User: Which surface does this nanobody cover? The target is a four helix bundle protein from Bacteroidota, possibly just one domain of it.

Target: MYTYNFEKLEIWQLSKNLTVMIYNTTKDFPDSEKFGITNQLRRAAVSIPTNIAEGVNKTSEKERSRYLQIAYGSSMEVISLLLISNELNYIYSEDLEKCRIIINEISNKINAYNRKLNTHSKS

Starting nanobody: QVQLQESGGGLVQAGGSLRLSCATSTHLSSLFAVAWFRQAPGKEREFVAVLNLVVDFTDYANSVKNRFTISRDNAKNTVYLQMNSLKPEDTAVYYCAAEVADLYQSSSLGEINWGQGTQVTVSS

Here is the predicted structure of the unmutated complex.
């Protein structure tokens, strides 16, 4: 069976795990949020591994960095909405902190990668 | 812009069944989620069911759980709501709503598109 290269990447595995956690955590959000913050969280979470997988398949480092920047933005959106959800009492602080740790690791790995790309001048 | 057309509503006796259809103007693969809502006269619109099209996840309002089933047919670009064991309190206009899958943007705001609605009337 073929294993895609992105499956071997730690940042993709972390983002997949985060996505699963978001789907589970949002299951008990109020019905009024089913097409509100629940849907927003799930879309932002799915966007992270999707853009990592897309980016690593690019031969251009500029294009790869662009997709990783989208994944970074989506990870920030996830933590922002989780913080709001916690203030609204939709999620328990323990679940928020588990996600925060994963999001911090994902964002740090993306920032480190982008720092490497930005040190290579192209004209 | 995604266009949605509901069909399958009508008059049915309590205990009966109906299947609503929500035909979309685009491939279902371009959508993030499709949901059904309903609105009875003098009441606020309420959530009924949702199908997440990216991870094939479903959820239901407690009032319809185990009686209603949301499903899809990708070849027909259609999402269904099978309504069994219908009760007079299920009487409402039923709307489908869809959100486009924009996974390549960092914004959480997706465009929600609504159908025109189909009337379901359950007589006792």
């Amino acid at each position: 069976m073929y294993t895609y290269n992105f499956e071997k990447l730690e940042i993709w595995q972390l983002s997949k795990n985060l996505t699963v956690m978001i789907y589970n955590t949002t299951k008990d959000f109020p019905d009024s949020e089913k097409f509100g913050i629940t849907n927003q969280l799930r879309r932002a979470a799915v966007s992270i591994p999707t853009n990592i997988a897309e980016g690593v398949n690019k031969t251009s480092e500029k294009e790869r960095s662009r997709y990783l920047q989208i994944a970074y933005g989506s990870s920030m959106e996830v933590i922002s909405l989780l913080l709001i959800s916690n203030e609204l009492n939709y999620i328990y602080s323990e679940d928020l902190e588990k996600c925060r740790i994963i999001i911090n690791e994902i964002s740090n790995k993306i920032n480190a990668y982008n720092r490497k790309l930005n040190t290579h001048s192209k004209s | 812009q995604v266009q949605l057309q509901e069909s399958g509503g009508g008059l049915v006796q309590a205990g009966g069944s109906l299947r609503l259809s929500c035909a979309t103007s685009t491939h279902l693969s371009s959508l993030f989620a499709v949901a059904w809502f309903r609105q009875a006269p003098g009441k606020e619109r309420e959530f009924v069911a949702v199908l997440n099209l990216v991870v094939d996840f479903t959820d239901y309002a407690n009032s319809v759980k185990n009686r209603f089933t949301i499903s899809r047919d990708n070849a027909k670009n259609t999402v269904y709501l099978q309504m069994n064991s219908l009760k007079p309190e299920d009487t409402a206009v039923y709307y489908c709503a869809a959100e486009v899958a924009d996974l390549y943007q960092s914004s959480s705001l997706g465009e929600i598109n609504w159908g025109q609605g189909t009337q379901v009337t359950v007589s006792s």

Expert: It covers a helical face running from target Tyr23 through Asn39, Arg42 and Arg43 to Tyr67, along with Lys34 and a loop bearing Phe35. Numbering is sequential along each chain, with no antibody scheme. All structures and binding effects here are predicted from modelled interfaces, not measured. Each variant is compared with the parent, the best design so far.

User: Binder Phe32, in CDR1, rests against target Asn39, Arg42 and Arg43. Would F32L leave binding unaffected?

Expert: No, predicted binding drops sharply, and no reliable pose emerges. Leucine may lack the shape to fill this site as a flat phenyl ring does.

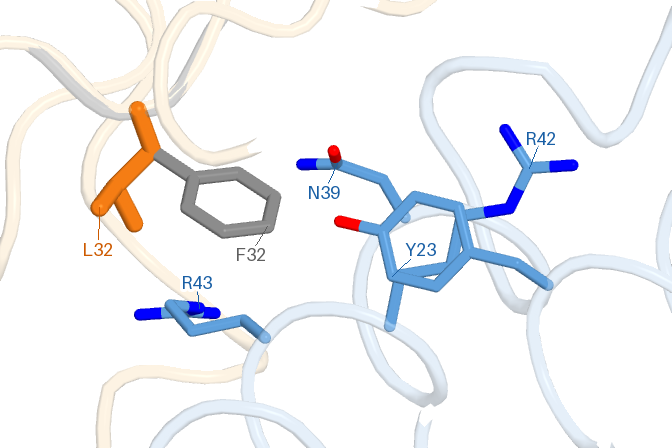
F32L overlaid on the parent's pose, with the old side chain gray, the new one orange, and target Tyr23, Asn39, Arg42 and Arg43 blue. These views use one predicted model apiece and draw its polar contacts as dashes; only those that persist from model to model count as bonds in the text.

User: Binder Ala98, in CDR3, grazes target Phe35. Would A98L compromise the hold?

Expert: Unlikely; the predicted hold stays about the same. Leucine also just grazes the ring, so its extra bulk apparently goes unused.

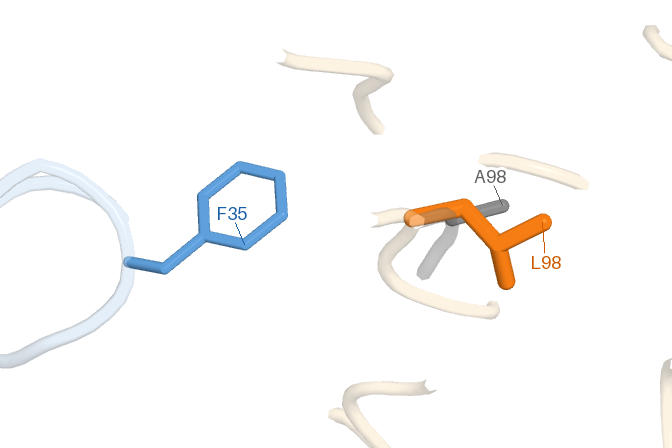
A98L beside target Phe35.

User: Binder Ala35, in CDR1, packs against target Phe35. In CDR3, Ser107 brushes target Glu77, and Leu109 brushes Gln40 and Arg43. Does A35N/S107H/L109A improve recognition?

Expert: No, predicted recognition worsens greatly, with no trustworthy pose. A polar asparagine could crowd the target's phenyl ring, but no single mutation can be blamed.

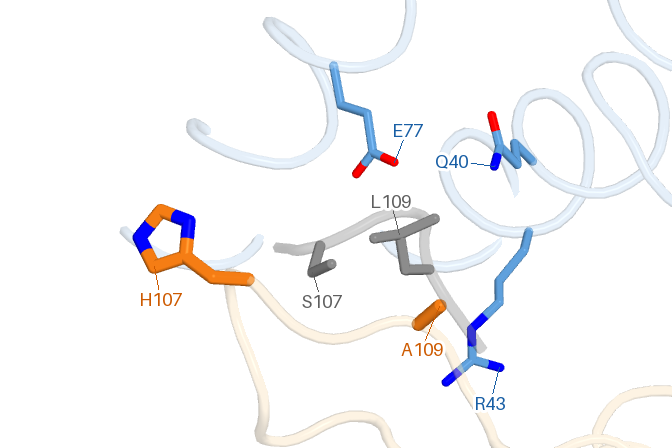
S107H and L109A with target Gln40, Arg43 and Glu77.

User: Binder Val55, in CDR2, leans on target Tyr23. Is the interaction reinforced by V55A?

Expert: No, it is predicted to stay much as it is. Alanine still reaches the tyrosine, so a methyl group seems enough.

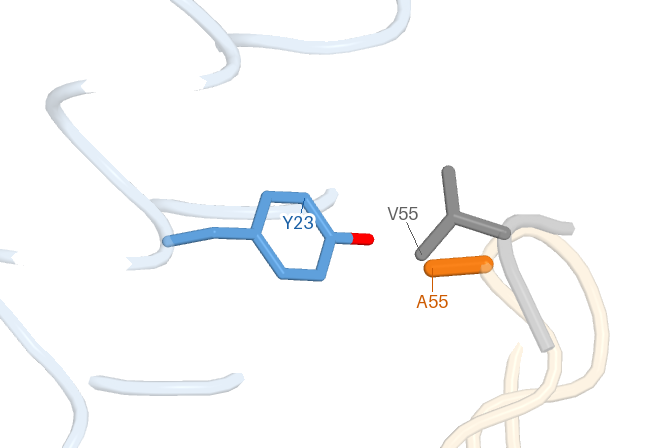
V55A beside target Tyr23.

User: Binder Ser106, in CDR3, skims target Ile70 and Gly73. After S106G, how well does the nanobody bind?

Expert: About as well as before, by prediction. Glycine keeps a faint touch on Ile70, and the hydroxyl appears dispensable.

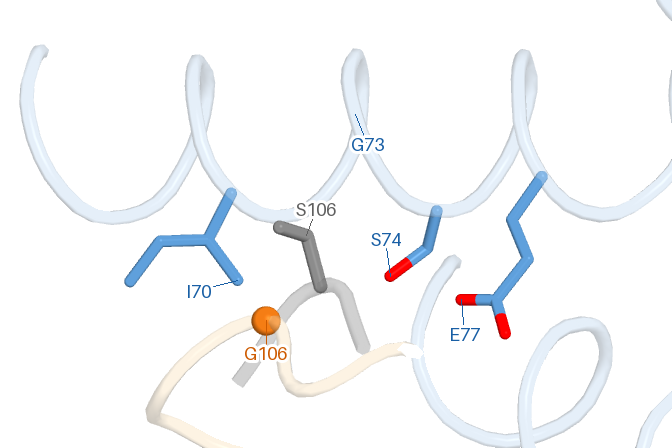
S106G near target Ile70, Gly73, Ser74 and Glu77.

User: Binder Asn52, in CDR2, packs against target Tyr23 and hydrogen-bonds to it. Is it true that N52D leaves binding unaffected?

Expert: No, predicted binding rises, and this variant becomes the parent. Aspartate makes the same contacts, so they alone don't explain the gain. Its carboxylate may accept a stronger hydrogen bond from the tyrosine hydroxyl.

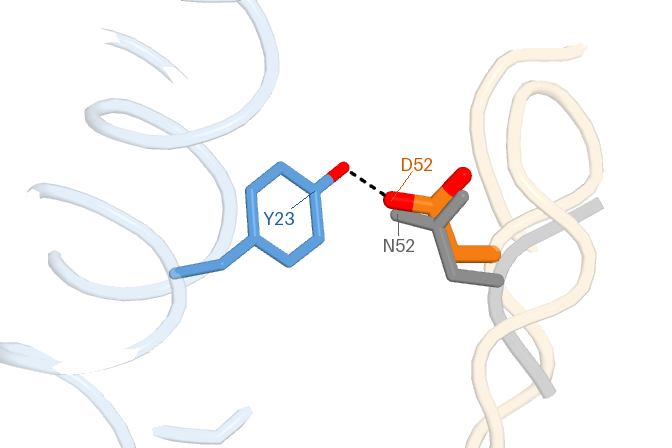
N52D beside target Tyr23.

User: Binder Phe32 sits on target Asn39, Arg42 and Arg43. In CDR3, Glu99 hydrogen-bonds to target Asn39 and forms a salt bridge with Arg43, which Ser108 also engages through a backbone hydrogen bond. Would F32W/E99W/S108I compromise the hold?

Expert: Yes, the predicted hold is far weaker, and the pose becomes uncertain. Larger side chains may overcrowd the area around Arg43, though their effects cannot be separated.

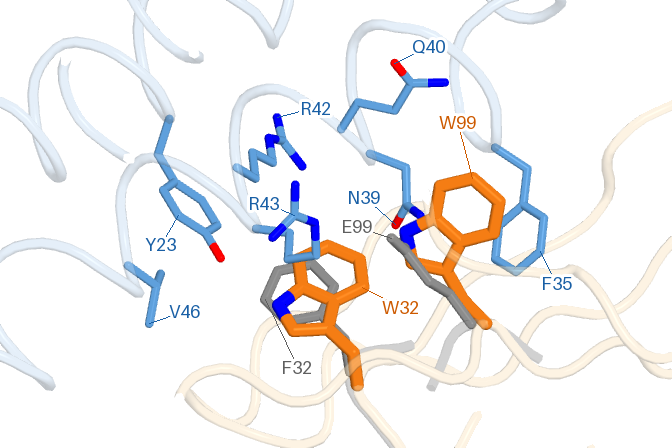
F32W and E99W with target Phe35, Asn39, Arg42, Arg43 and neighbours.

User: Take binder Glu99 alone, with its bonds to target Asn39 and Arg43. Does E99M improve recognition?

Expert: Yes, predicted recognition improves greatly, and the mutation is carried forward. Methionine lies against target Phe35, Asn39, Gln40 and Arg43. Binder Leu109 now packs against Gln40 too, and Gly110 gains a backbone hydrogen bond to it. A flexible nonpolar chain probably fills this space better, and avoids the cost of stripping water from a charge.

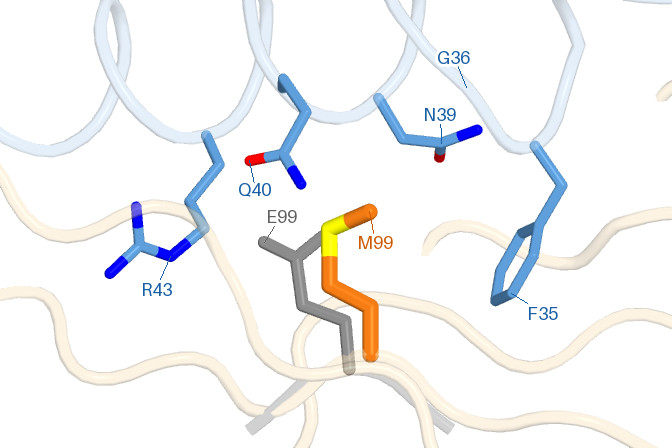
E99M among target Phe35, Asn39, Gln40 and Arg43.

User: Binder Phe32 now touches target Val46 as well as Asn39, Arg42 and Arg43. Is the interaction reinforced by F32Y?

Expert: No, it is predicted to be badly undermined. Tyrosine hydrogen-bonds to the backbone of Arg42 and Arg43, but no longer packs against Arg42 or Val46, and binder Met99 loses its contact with Arg43. Accommodating the hydroxyl seems to disturb a close fit.

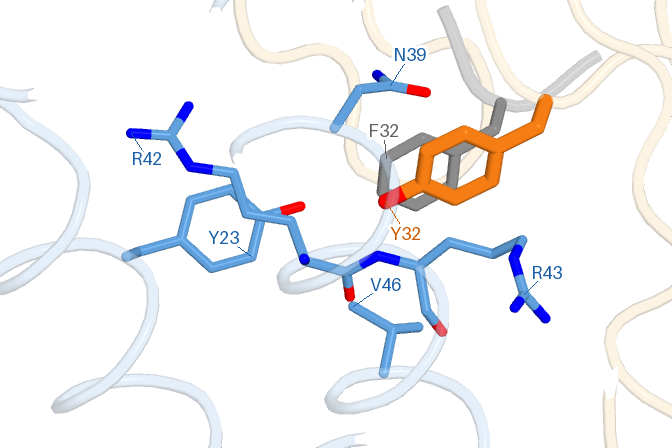
F32Y with target Asn39, Arg42, Arg43 and Val46.

User: Binder Leu103, in CDR3, covers target Val46 and Ser47, with backbone hydrogen bonds to Ser47 and Asn51. How well does the L103G variant bind?

Expert: Predicted binding is about the same. Glycine only brushes target Asn51 and Ile70, and binder Tyr104 and Ser108 lose contacts. New ones may compensate: binder Phe47 meets target Phe35, binder Val54 meets Val46, and binder Asp102 forms a salt bridge with Arg43.

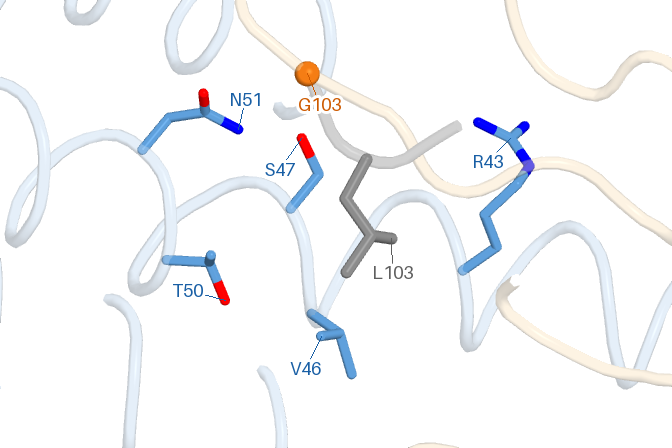
L103G near target Arg43, Val46, Ser47 and Asn51.

User: Binder Asp59, in CDR2, lies against target Lys34 in a salt bridge. Would D59G leave binding unaffected?

Expert: No, predicted binding drops. Glycine makes no lasting contact with the target, suggesting that the charge pair is worth keeping.

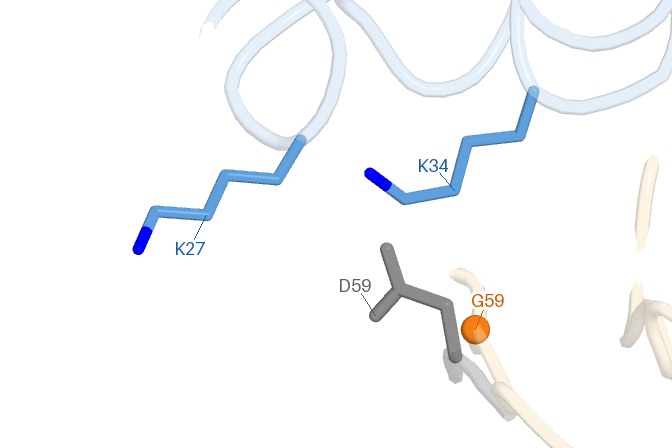
D59G near target Lys27 and Lys34.

User: Binder Val50, in CDR2, presses on target Phe35. Would V50I compromise the hold?

Expert: Yes, the predicted hold loosens. Isoleucine still meets Phe35, but binder Asp59 stops packing against target Lys34. The extra carbon may nudge that part of the target away.

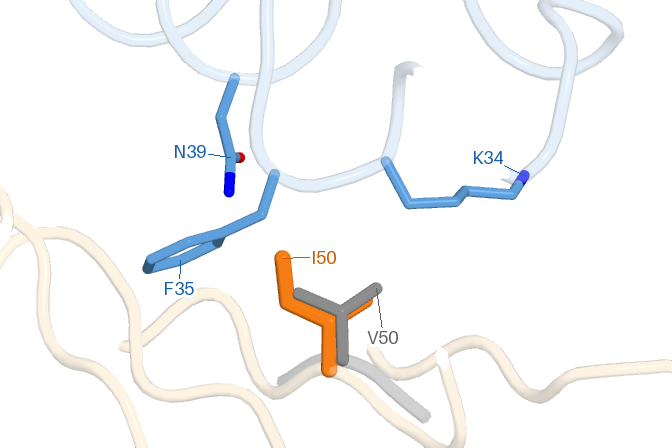
V50I with target Lys34, Phe35 and Asn39.

User: Binder Leu109 rests on target Gln40. Does L109M improve recognition?

Expert: No, predicted recognition is essentially unchanged. Methionine makes the same contact, so the exact shape seems to matter little.

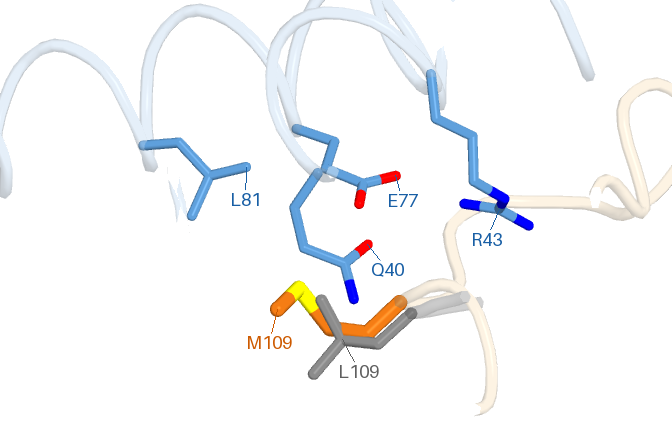
L109M near target Gln40, Arg43 and Glu77.

User: Binder Thr58, in CDR2, has no stable target contact. Leu103 engages target Val46, Ser47 and Asn51, and Leu109 touches Gln40. Is the interaction reinforced by T58A/L103W/L109G?

Expert: Yes, it is predicted to strengthen, and all three mutations enter the parent. Tryptophan spreads over target Arg43, Val46, Ser47 and Thr50, keeping the backbone hydrogen bond to Asn51. Binder Ala58 stays clear, and Gly109 merely skims Arg43.

Binder Phe47 gains contact with target Phe35, and binder Val54 replaces Phe32 on Val46, while binder Ser108 loses its bond to Arg43. The broad indole ring is a plausible contributor, but no variant isolates it.

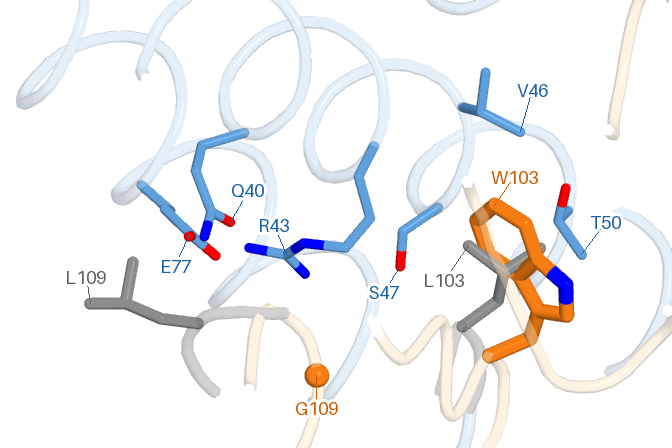
L103W and L109G with target Gln40, Arg43, Val46, Ser47 and Thr50.

User: Binder Phe32 contacts target Asn39, Arg42 and Arg43. In CDR3, Ala98 grazes target Phe35, and Ala101 grazes Arg43. After F32A/A98G/A101Y, how well does the nanobody bind?

Expert: Far less well, by prediction, and without a dependable pose. Losing the phenyl ring is a likely cause given F32L and F32Y, though the other mutations may contribute.

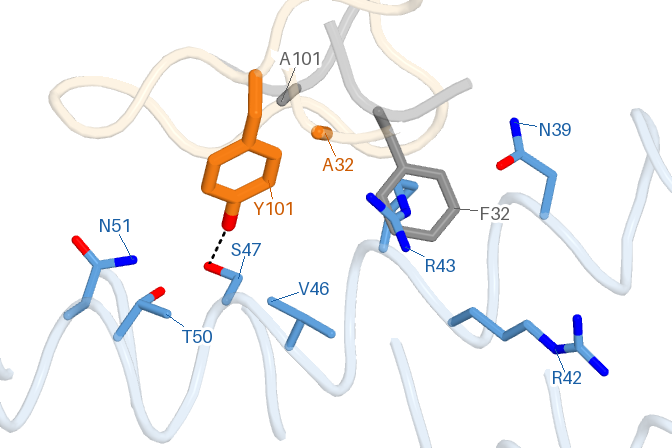
F32A and A101Y with target Asn39, Arg42, Arg43, Val46 and neighbours.

User: Binder Tyr104, in CDR3, lies on target Thr50, Glu54 and Tyr67, with a backbone hydrogen bond to Arg66. Is it true that Y104G leaves binding unaffected?

Expert: Yes, predicted binding is essentially unaffected. Glycine keeps only glancing contacts with target Asn51, Glu54, Tyr67 and Ile70, and binder Trp103 loses its bond to Asn51. The contacts don't explain why this costs so little.

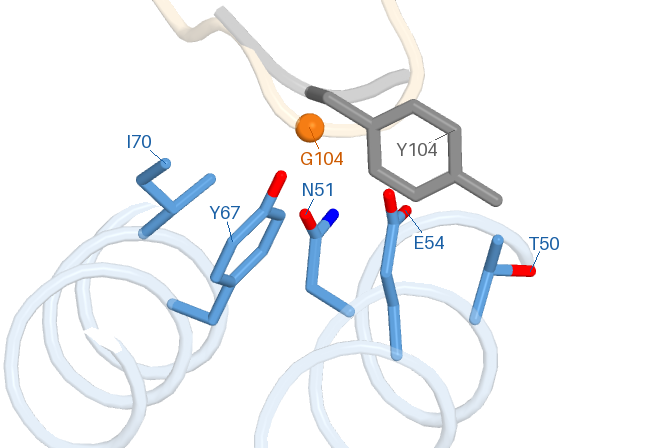
Y104G near target Thr50, Asn51, Glu54 and Tyr67.

User: Binder Met99 nestles among target Phe35, Asn39, Gln40 and Arg43. Would M99E compromise the hold?

Expert: Yes, the predicted hold weakens greatly. Glutamate restores the hydrogen bond to Asn39 and the salt bridge with Arg43, and still packs against Phe35 and Arg43. However, the Gln40 contacts of binder residues 99 and 110 disappear, as do those of binder Phe47 with target Phe35 and binder Val54 with Val46. Nonpolar packing again seems worth more here than a charge pair.

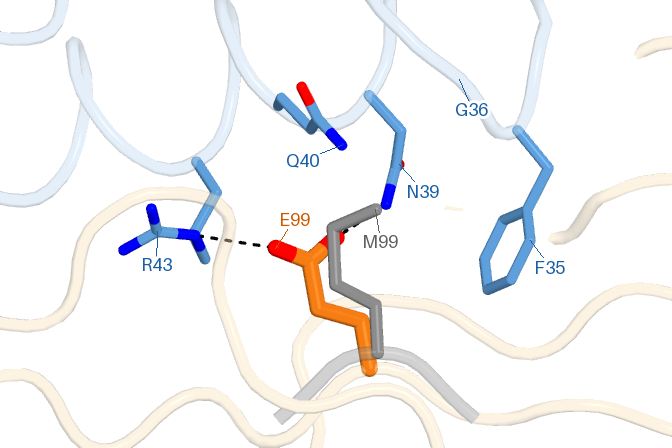
M99E among target Phe35, Asn39, Gln40 and Arg43.

User: Which design comes out best overall?

Expert: The one carrying N52D/T58A/E99M/L103W/L109G, which has a confidently modelled interface and is predicted to bind far better than the start.

Its sequence is: QVQLQESGGGLVQAGGSLRLSCATSTHLSSLFAVAWFRQAPGKEREFVAVLDLVVDFADYANSVKNRFTISRDNAKNTVYLQMNSLKPEDTAVYYCAAMVADWYQSSSGGEINWGQGTQVTVSS

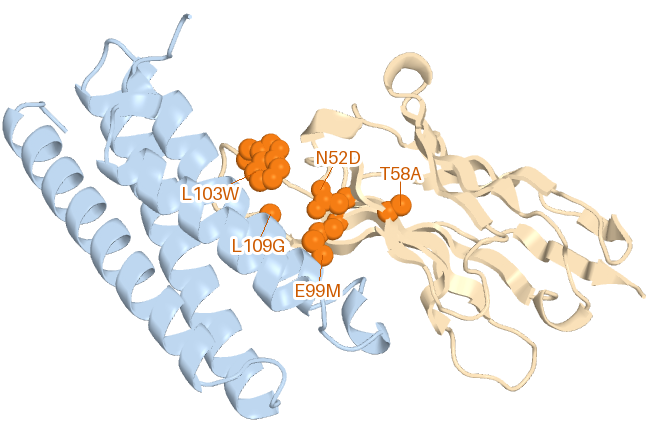
The final complex, with the target pale blue, the binder pale orange and the mutated side chains as orange spheres.

User: What does this target want from a binder?

Expert: The predictions favor a snug nonpolar cradle for target Phe35, formed by binder Ala35, Phe37, Phe47, Val50, Ala97, Met99 and Ile112. They favor phenylalanine at binder position 32, against target Asn39, Arg42 and Arg43, and methionine at 99. Aspartates suit binder positions 52 and 59, facing target Tyr23 and Lys34 respectively. Tryptophan at 103 is supported only together with Ala58 and Gly109.

The substitutions tried singly at binder positions 55, 98, 103, 104, 106 and 109 make little predicted difference. The predictions argue against replacing Phe32, enlarging Val50, removing the acid at 59, or placing glutamate at 99, even though it forms a salt bridge.